The target is the OCT domain of the GTPase Obg from Malacoplasma penetrans: KVEKEQEDIVTYEKDENRIWVVSSKRIAYWFNRIPFNTDENVTRFMQKIKMDEIEQTLKDKGAKIGDSFRIQDVMFEIN

The starting antibody Fv, with heavy (HC) and light (LC) chains each numbered sequentially: VH: QVQLVQSGAEVKKPGASVKVSCKASGYTFTSYYMHWVRQAPGQGLEWMGYIYPSSGYTKYNEKFKGKATMTSDTSASTAYMELSSLRSDDTAVYYCAREARYENPLAYWGQGTTVTVSS VL: DIVMTQSPSTLSASVGDRVTITCKASQSVFDDLAWYQQKPGKAPKLLISDASSLQSGVPSRFSGSGSGTEFTLTISSLQPDDFATYFCQQYFNTPYTFGQGTKLEIK

This is the structural model for those sequences.
């Protein structure tokens, strides 16, 4: 059955350790395509997923610079 | 089937404002970044910024902060760009353009809106 | 801002020629580079994404190569429909700057 295009919603949820978990189809797409083996690749990943928008959204939800958040199994800090 | 249809040409005097629209069809409007690009007569292309319609998040080329305001109406599948305090050097063709899915290249373009600012 | 510099600014060529247009970035943009074709009075058309990926419906005589700071667009056998202005654009970091354009003219 042909799958219809679905809206790409960026989800912001806290896990059991009160850590923000951020997910979306765009994030999943790039997470599976860019290896996290160099600083340059991590930088490229962050650009592809629009990390500045993610960080601003987390701040709008009460997070502070230096707080941790998670994409899949990788931890990031709000900058 | 993706289409971006922009509002018609505008002639304005210095100091006025203009709001250009970009009506999208053939795709899920809220799932793609919409960019705005300008082209002054006989000149190259200049990236102005983008908006993500789902969140309303905008990112501007610093050159156009204070000049351009990008908004969207998700119920109408329409992106807008307002230019304020127009000057003659704002005379240009303004394009809306949609990213490819999950990627930044501008895969689909509107037909352009000519804004002419003259006294 | 990442500066994109195209060369040449104008290129005269004949049908059947192989032509090459160069785009240089002021810093590495990895392979986050697109090529666009624009004809007078028309919106740009995406030809190549990610430095070398040919868009659907674009003739195979177009190809792109390069990474980092130097990129080329090649038309292997120029056709009448190819006389246009070509722009590169980097999309590694905002602002997503374009090159100044290369006008490809009939000789």
């Amino acid at each position: 059955k042909v799958e219809k295009e679905q809206e790409d919603i960026v989800t912001y949820e806290k896990d059991e350790n009160r850590i923000w978990v951020v997910s979306s189809k765009r994030i999943a797409y790039w997470f599976n395509r860019i290896p996290f083996n160099t600083d340059e690749n991590v930088t490229r990943f962050m650009q592809k997923i629009k990390m500045d928008e993610i960080e601003q959204t987390l701040k709008d939800k009460g997070a502070k610079i230096g707080d941790s958040f998670r994409i899949q199994d990788v931890m990031f800090e709000i900058n | 089937q993706v289409q971006l249809v922009q509002s018609g040409a505008e002639v304005k005097k210095p100091g006025a404002s203009v709001k250009v629209s970009c009506k999208a069809s053939g795709y899920t409007f809220t799932s793609y970044y919409m960019h705005w690009v300008r082209q002054a007569p006989g000149q190259g292309l200049e990236w102005m910024g983008y908006i993500y319609p789902s969140s309303g998040y905008t990112k501007y080329n610093e050159k156009f902060k204070g000049k351009a305001t990008m908004t969207s109406d998700t119920s109408a599948s329409t992106a807008y760009m307002e230019l304020s305090s127009l000057r003659s050097d704002d005379t240009a063709v303004y394009y809306c353009a949609r990213e490819a899915r999950y990627e930044n290249p501008l895969a689909y373009w509107g037909q352009g809106t000519t804004v002419t600012v003259s006294s | 801002d990442i500066v994109m510099t195209q060369s040449p600014s104008t290129l005269s060529a004949s049908v059947g020629d192989r032509v090459t247009i160069t785009c240089k970035a002021s810093q590495s943009v990895f392979d986050d580079l697109a090529w666009y074709q624009q004809k007078p009075g028309k919106a740009p058309k995406l030809l190549i994404s990610d430095a070398s990926s040919l868009q659907s419906g674009v003739p195979s005589r177009f190809s792109g190569s390069g990474s980092g700071t130097e990129f080329t667009l090649t038309i292997s056998s120029l056709q009448p429909d190819d006389f246009a202005t070509y722009f590169c654009q980097q999309y590694f970091n905002t602002p997503y700057t374009f090159g100044q354009g290369t006008k490809l003219e009939i000789k």

All structures and binding effects here are computed predictions, not measurements.

Problem: How does HC E99V fare against the target compared with the starting design?

Solution: It is predicted to fare worse. HC Glu99, in CDR-H3, forms salt bridges with target Arg26 and Lys50. Valine makes no lasting contact, probably leaving both charges less well compensated. The starting design remains the current lead.

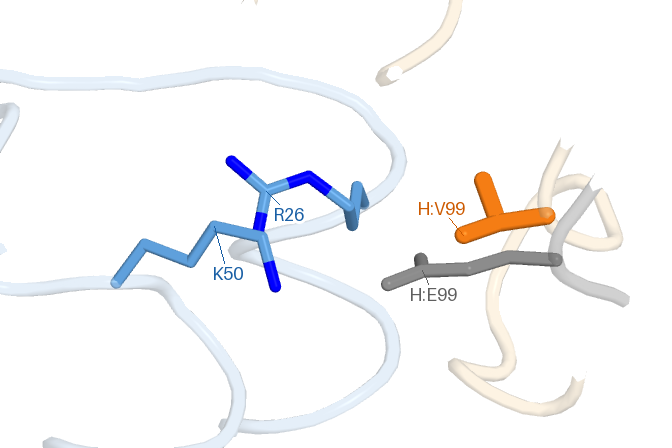
HC E99V beside target Arg26 and Lys50, with the old side chain gray, the new one orange and target residues blue. Throughout, dashed lines are the polar contacts of just the one model drawn; some don't hold up in repeat predictions, and the text doesn't count them.

Problem: Is HC Y102G likely to gain or lose affinity?

Solution: A large loss is predicted. HC Tyr102 in CDR-H3 rests against target Lys25, Arg26 and Tyr29, while its backbone hydrogen-bonds to target Arg26 and Trp30. The mutant cannot be placed reliably, perhaps because glycine both removes the ring and loosens the loop.

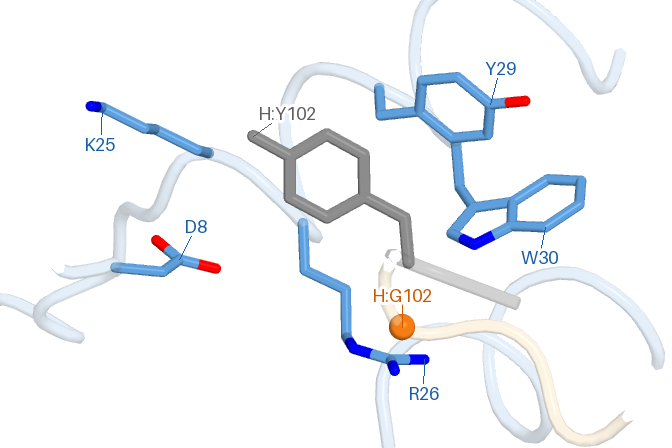
HC Y102G, overlaid on the current lead's pose, with target Lys25, Arg26, Tyr29 and Trp30.

Problem: Would HC T28K compromise the antibody's hold?

Solution: Probably not; the modelled hold is about the same. Like threonine, lysine at this CDR-H1 position lies against target Glu7, and its backbone adds a hydrogen bond to target Glu5. HC Arg101 stops packing against that same glutamate, possibly offsetting the gain. The substitution is not kept.

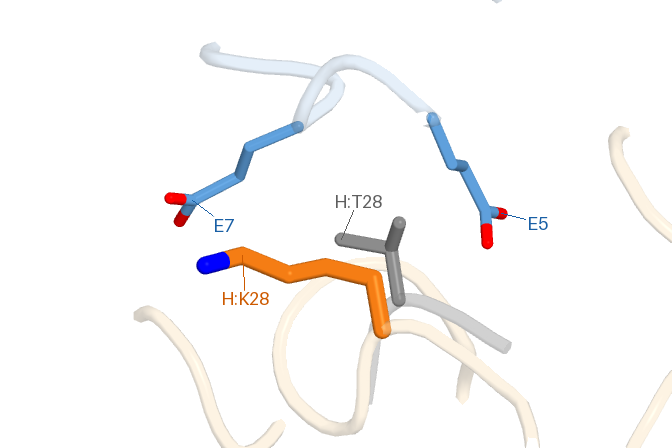
HC T28K with target Glu5 and Glu7.

Problem: Stronger or weaker: which describes binding for HC Y50R/S55G/Y57L?

Solution: Far weaker, by prediction. In CDR-H2, HC Tyr50 leans on target Lys50, HC Ser55 hydrogen-bonds to target Glu53, and HC Tyr57 engages target Asp52 and Glu53. No dependable complex emerges for the mutant, and the blame cannot be divided among its substitutions.

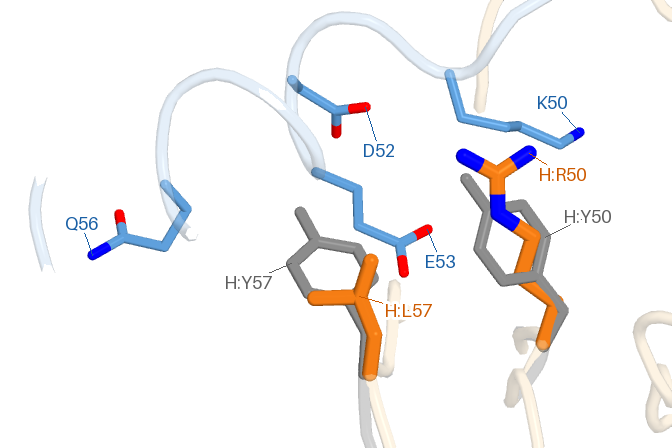
HC Y50R/Y57L, overlaid on the current lead's pose, with target Lys50, Asp52, Glu53 and Gln56.

Problem: How does HC Y50V compare with the current lead?

Solution: It fares worse in the prediction. The tyrosine packs against target Lys50, whereas valine finds no stable partner. It is probably too short to reach the lysine's hydrocarbon stem.

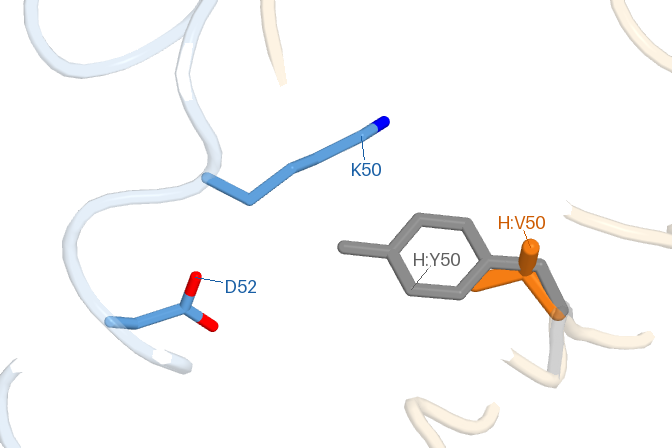
HC Y50V with target Lys50 and Asp52.

Problem: Should HC Y102E with LC D32W/Y96Q gain or lose affinity?

Solution: It is expected to lose a great deal. Besides the HC Tyr102 ring, it gives up the salt bridges from LC Asp32 (CDR-L1) to target Arg44 and Lys48, and replaces LC Tyr96 (CDR-L3), which hydrogen-bonds to target Lys50. The mutant's placement is too uncertain to reveal new contacts.

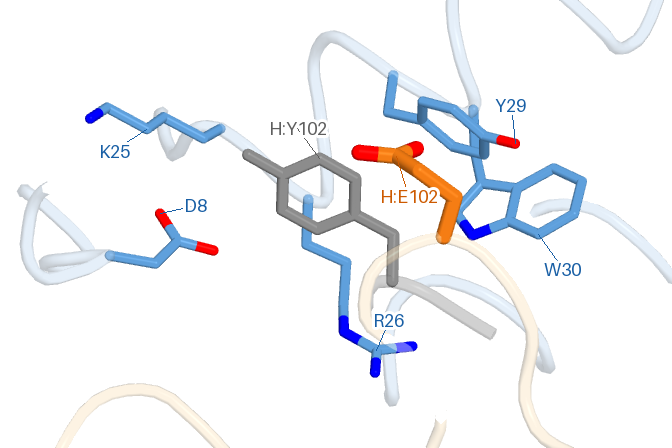
HC Y102E, overlaid on the current lead's pose, with target Lys25, Arg26, Tyr29 and Trp30.

Problem: Is HC Y32V likely to compromise the grip on the target?

Solution: Yes, the predicted grip weakens. HC Tyr32 in CDR-H1 both packs against and hydrogen-bonds to Glu5, in the target's N-terminal loop. Valine does neither, presumably because it lacks the reach and the hydroxyl.

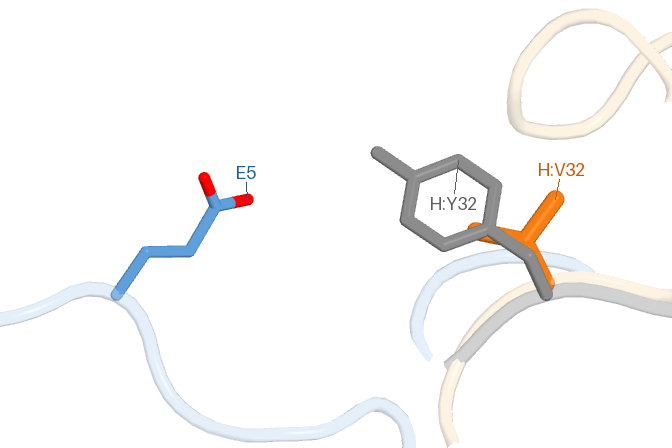
HC Y32V with target Glu5.

Problem: Is binding stronger or weaker with HC S54G?

Solution: Neither; it is computed to be about equal. HC Ser54 in CDR-H2 only grazes target Glu7, so glycine, which makes no regular contact, seems to give up little. The current lead stays.

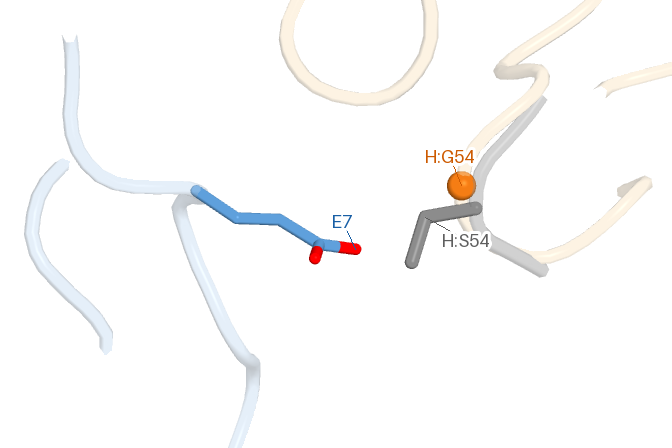
HC S54G with target Glu7.

Problem: How does the HC S55H mutant fare?

Solution: It is predicted to do worse. Serine's hydrogen bond to target Glu53 disappears, and the bulkier histidine supplies no replacement. CDR-H1 also loses hydrogen bonds to target Glu7 and Asp8. A small hydroxyl side chain may simply fit here better.

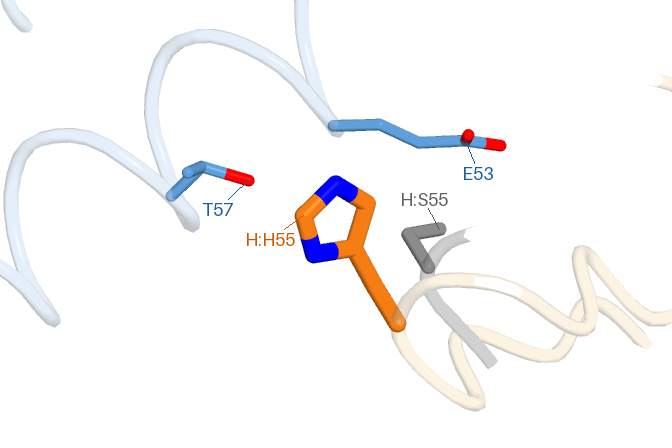
HC S55H with target Glu53 and Thr57.

Problem: Is HC Y27K/Y33Q with LC D31Q likely to gain or lose affinity?

Solution: Likely neither; predicted affinity holds. In CDR-H1, HC Gln33 preserves tyrosine's packing against target Lys50 and hydrogen bond to target Glu53, and adds a hydrogen bond to that lysine. HC Lys27 brushes target Glu7, where tyrosine had no lasting contact. In CDR-L1, LC Gln31 reduces a salt bridge with target Arg44 to a glancing touch. Gains and losses may cancel, and none of these substitutions is kept.

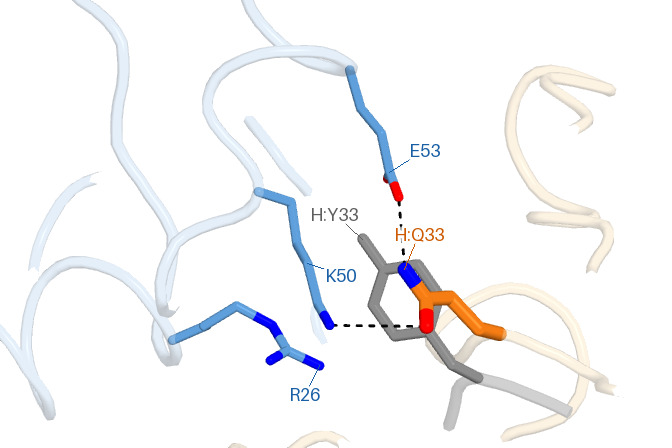
HC Y33Q with target Arg26, Lys50 and Glu53.

Problem: Would HC Y57D compromise the hold on the target?

Solution: Yes, severely, according to the prediction. HC Tyr57 hydrogen-bonds to target Asp52 and lies against target Glu53. Aspartate would put a negative charge beside both acids, so repulsion is plausible, although there is no trustworthy pose to confirm it.

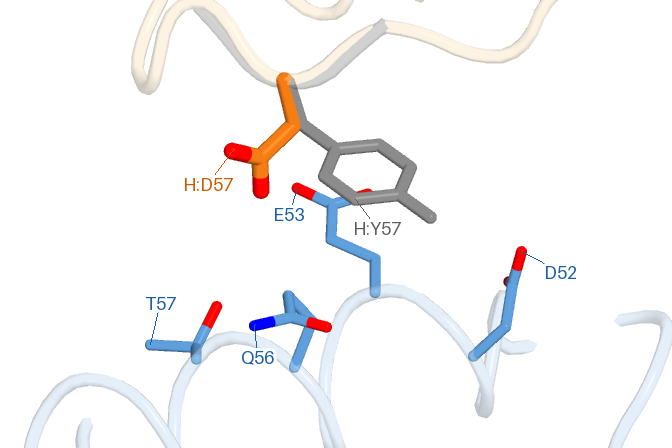
HC Y57D, overlaid on the current lead's pose, with target Asp52, Glu53, Gln56 and Thr57.

Problem: Stronger or weaker: which fits HC R101Y with LC F92Y/N93K?

Solution: Far stronger, by prediction, and this mutant becomes the current lead. HC Arg101 in CDR-H3 forms a salt bridge with target Glu5 and a hydrogen bond to the target's Gln6 backbone, but sits near the like charge of target Lys25. Tyrosine instead packs against target Gln6 and Asp8, and HC Ser31 gains packing along the same loop.

In CDR-L3, LC Tyr92 keeps phenylalanine's contact with target Arg44, though here not with target Gln47, which LC position 93 only skims before and after. Relief of repulsion at HC position 101 is an attractive explanation, but no mutant isolates it.

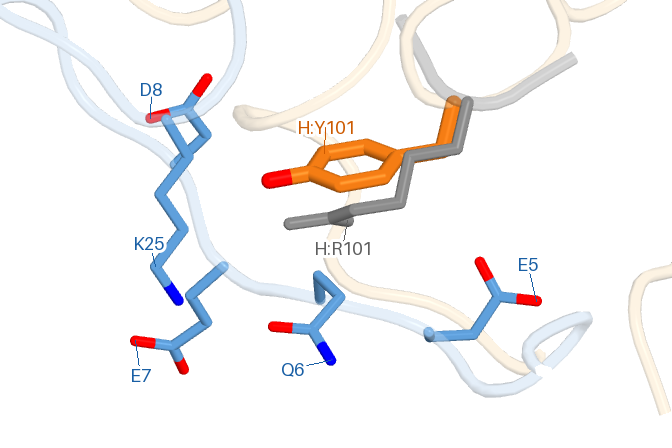
HC R101Y with target Glu5, Gln6, Glu7, Asp8 and Lys25.

Problem: How does HC Y32L fare beside the current lead?

Solution: It is predicted to fare far worse. HC Tyr32 now hydrogen-bonds to target Glu5 and the target's Gln6 backbone, while leucine holds on to nothing. Together with the valine result, this suggests that hydrophobic bulk cannot stand in for tyrosine here.

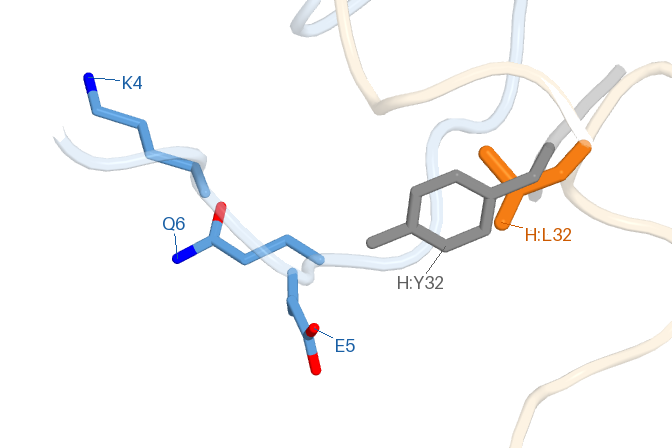
HC Y32L with target Lys4, Glu5 and Gln6.

Problem: Should we expect HC Y33K to gain or lose affinity?

Solution: The computed loss is large. HC Tyr33 packs against target Arg26 and Lys50 and hydrogen-bonds to target Glu53; with lysine, no convincing binding arrangement appears. Since neutral glutamine is tolerated in an earlier combination, the trouble may be a positive charge beside two basic residues.

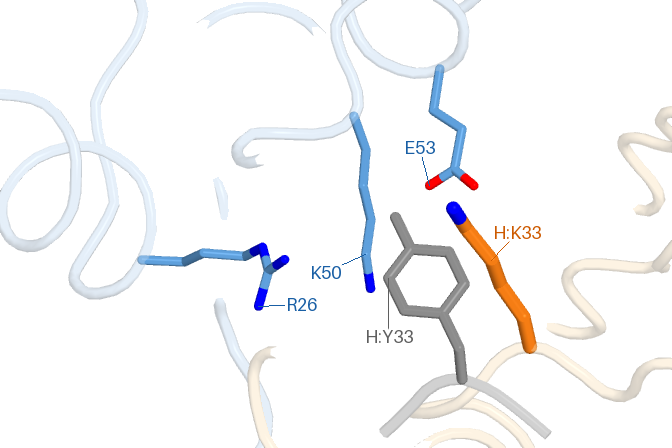
HC Y33K, overlaid on the current lead's pose, with target Arg26, Lys50 and Glu53.

Problem: Would LC D32S compromise the antibody's grip?

Solution: Yes, the modelled grip loosens. Aspartate's salt bridges to target Arg44 and Lys48 give way to a hydrogen bond from serine to the lysine. This basic stretch of helix appears to want a full negative charge.

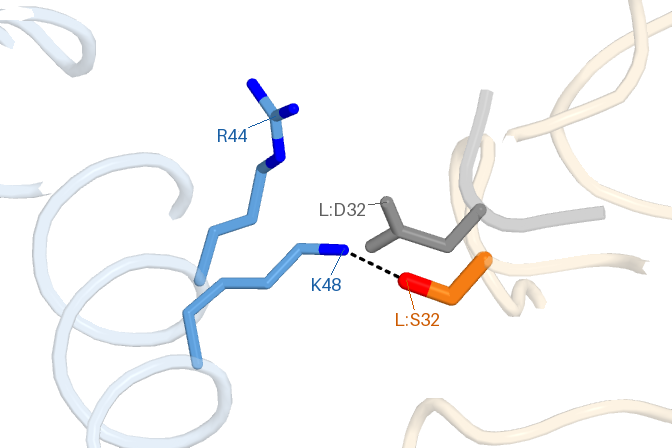
LC D32S with target Arg44 and Lys48.

Problem: Does HC E103D make binding stronger or weaker?

Solution: Stronger in the prediction, so the substitution joins the current lead. HC Glu103 in CDR-H3 hydrogen-bonds to target Tyr29. Aspartate, one methylene shorter, instead nestles against target Trp30 and Lys48 and forms a salt bridge with the lysine. The better-placed charge seems to outweigh losses elsewhere, including the salt bridge from LC Asp31 to target Arg44.

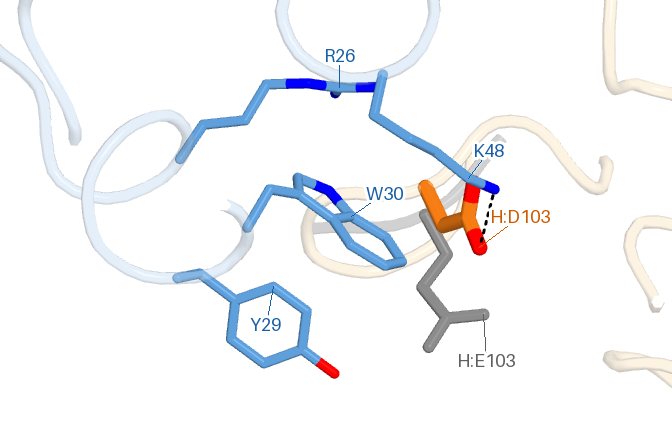
HC E103D with target Arg26, Tyr29, Trp30 and Lys48.

Problem: How does HC D103E with LC F30G/Y92N compare with the current lead?

Solution: It is predicted to fare far worse. HC Glu103 regains target Tyr29 and pairs with target Lys1, but abandons target Lys48. In CDR-L1, glycine erases the packing of LC Phe30 against target Glu40 and Arg44. LC Tyr92, by now resting on target Arg44 and Gln47, becomes an asparagine that scarcely reaches the latter. Losing both rings probably adds to the cost of the reversal, though their separate shares are unknown.

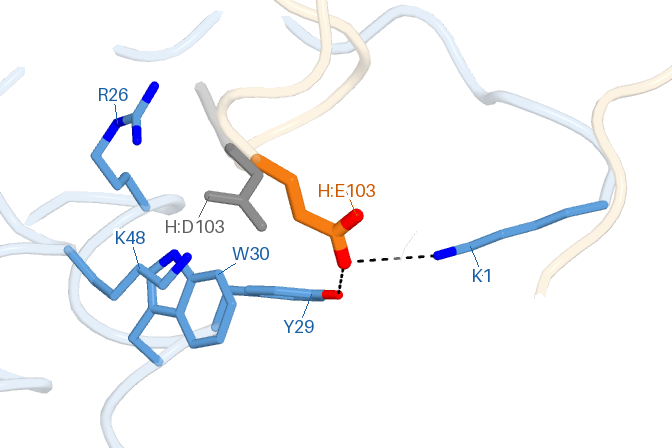
HC D103E with target Lys1, Tyr29, Trp30 and Lys48.

The best design overall carries HC R101Y/E103D and LC F92Y/N93K. Its interface is modelled with confidence, and it is predicted to bind far better than the starting antibody.

Its sequence is: VH: QVQLVQSGAEVKKPGASVKVSCKASGYTFTSYYMHWVRQAPGQGLEWMGYIYPSSGYTKYNEKFKGKATMTSDTSASTAYMELSSLRSDDTAVYYCAREAYYDNPLAYWGQGTTVTVSS VL: DIVMTQSPSTLSASVGDRVTITCKASQSVFDDLAWYQQKPGKAPKLLISDASSLQSGVPSRFSGSGSGTEFTLTISSLQPDDFATYFCQQYYKTPYTFGQGTKLEIK

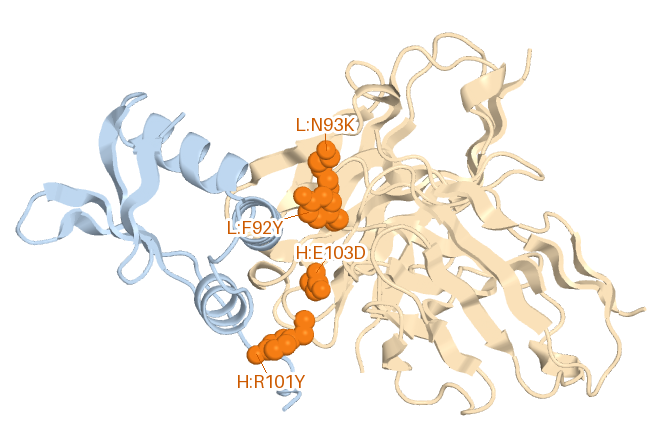
The final complex, with the target pale blue, the antibody pale orange and side chains that differ from the start as orange spheres.

So what does this target want? The predictions favor tyrosines at the main HC contacts: HC Tyr102 on the target helix bearing Lys25, Arg26 and Tyr29, HC Tyr32 on the target's N-terminal loop, HC Tyr50 on target Lys50, and HC Tyr57 beside target Asp52 and Glu53, supported by the small hydroxyl of HC Ser55. Rings at HC position 101 and LC positions 30 and 92 also look useful, though that evidence comes only from combined substitutions.

They also favor acids facing the target's basic residues: HC Glu99 at target Arg26, LC Asp32 at target Arg44 and Lys48, and the short HC Asp103 at target Lys48. HC positions 28 and 54 appear more forgiving. What they disfavor is trading contact tyrosines for glycine or aliphatic side chains, neutralizing those key acids, or placing like charges together, as with lysine at HC position 33 or aspartate at HC position 57.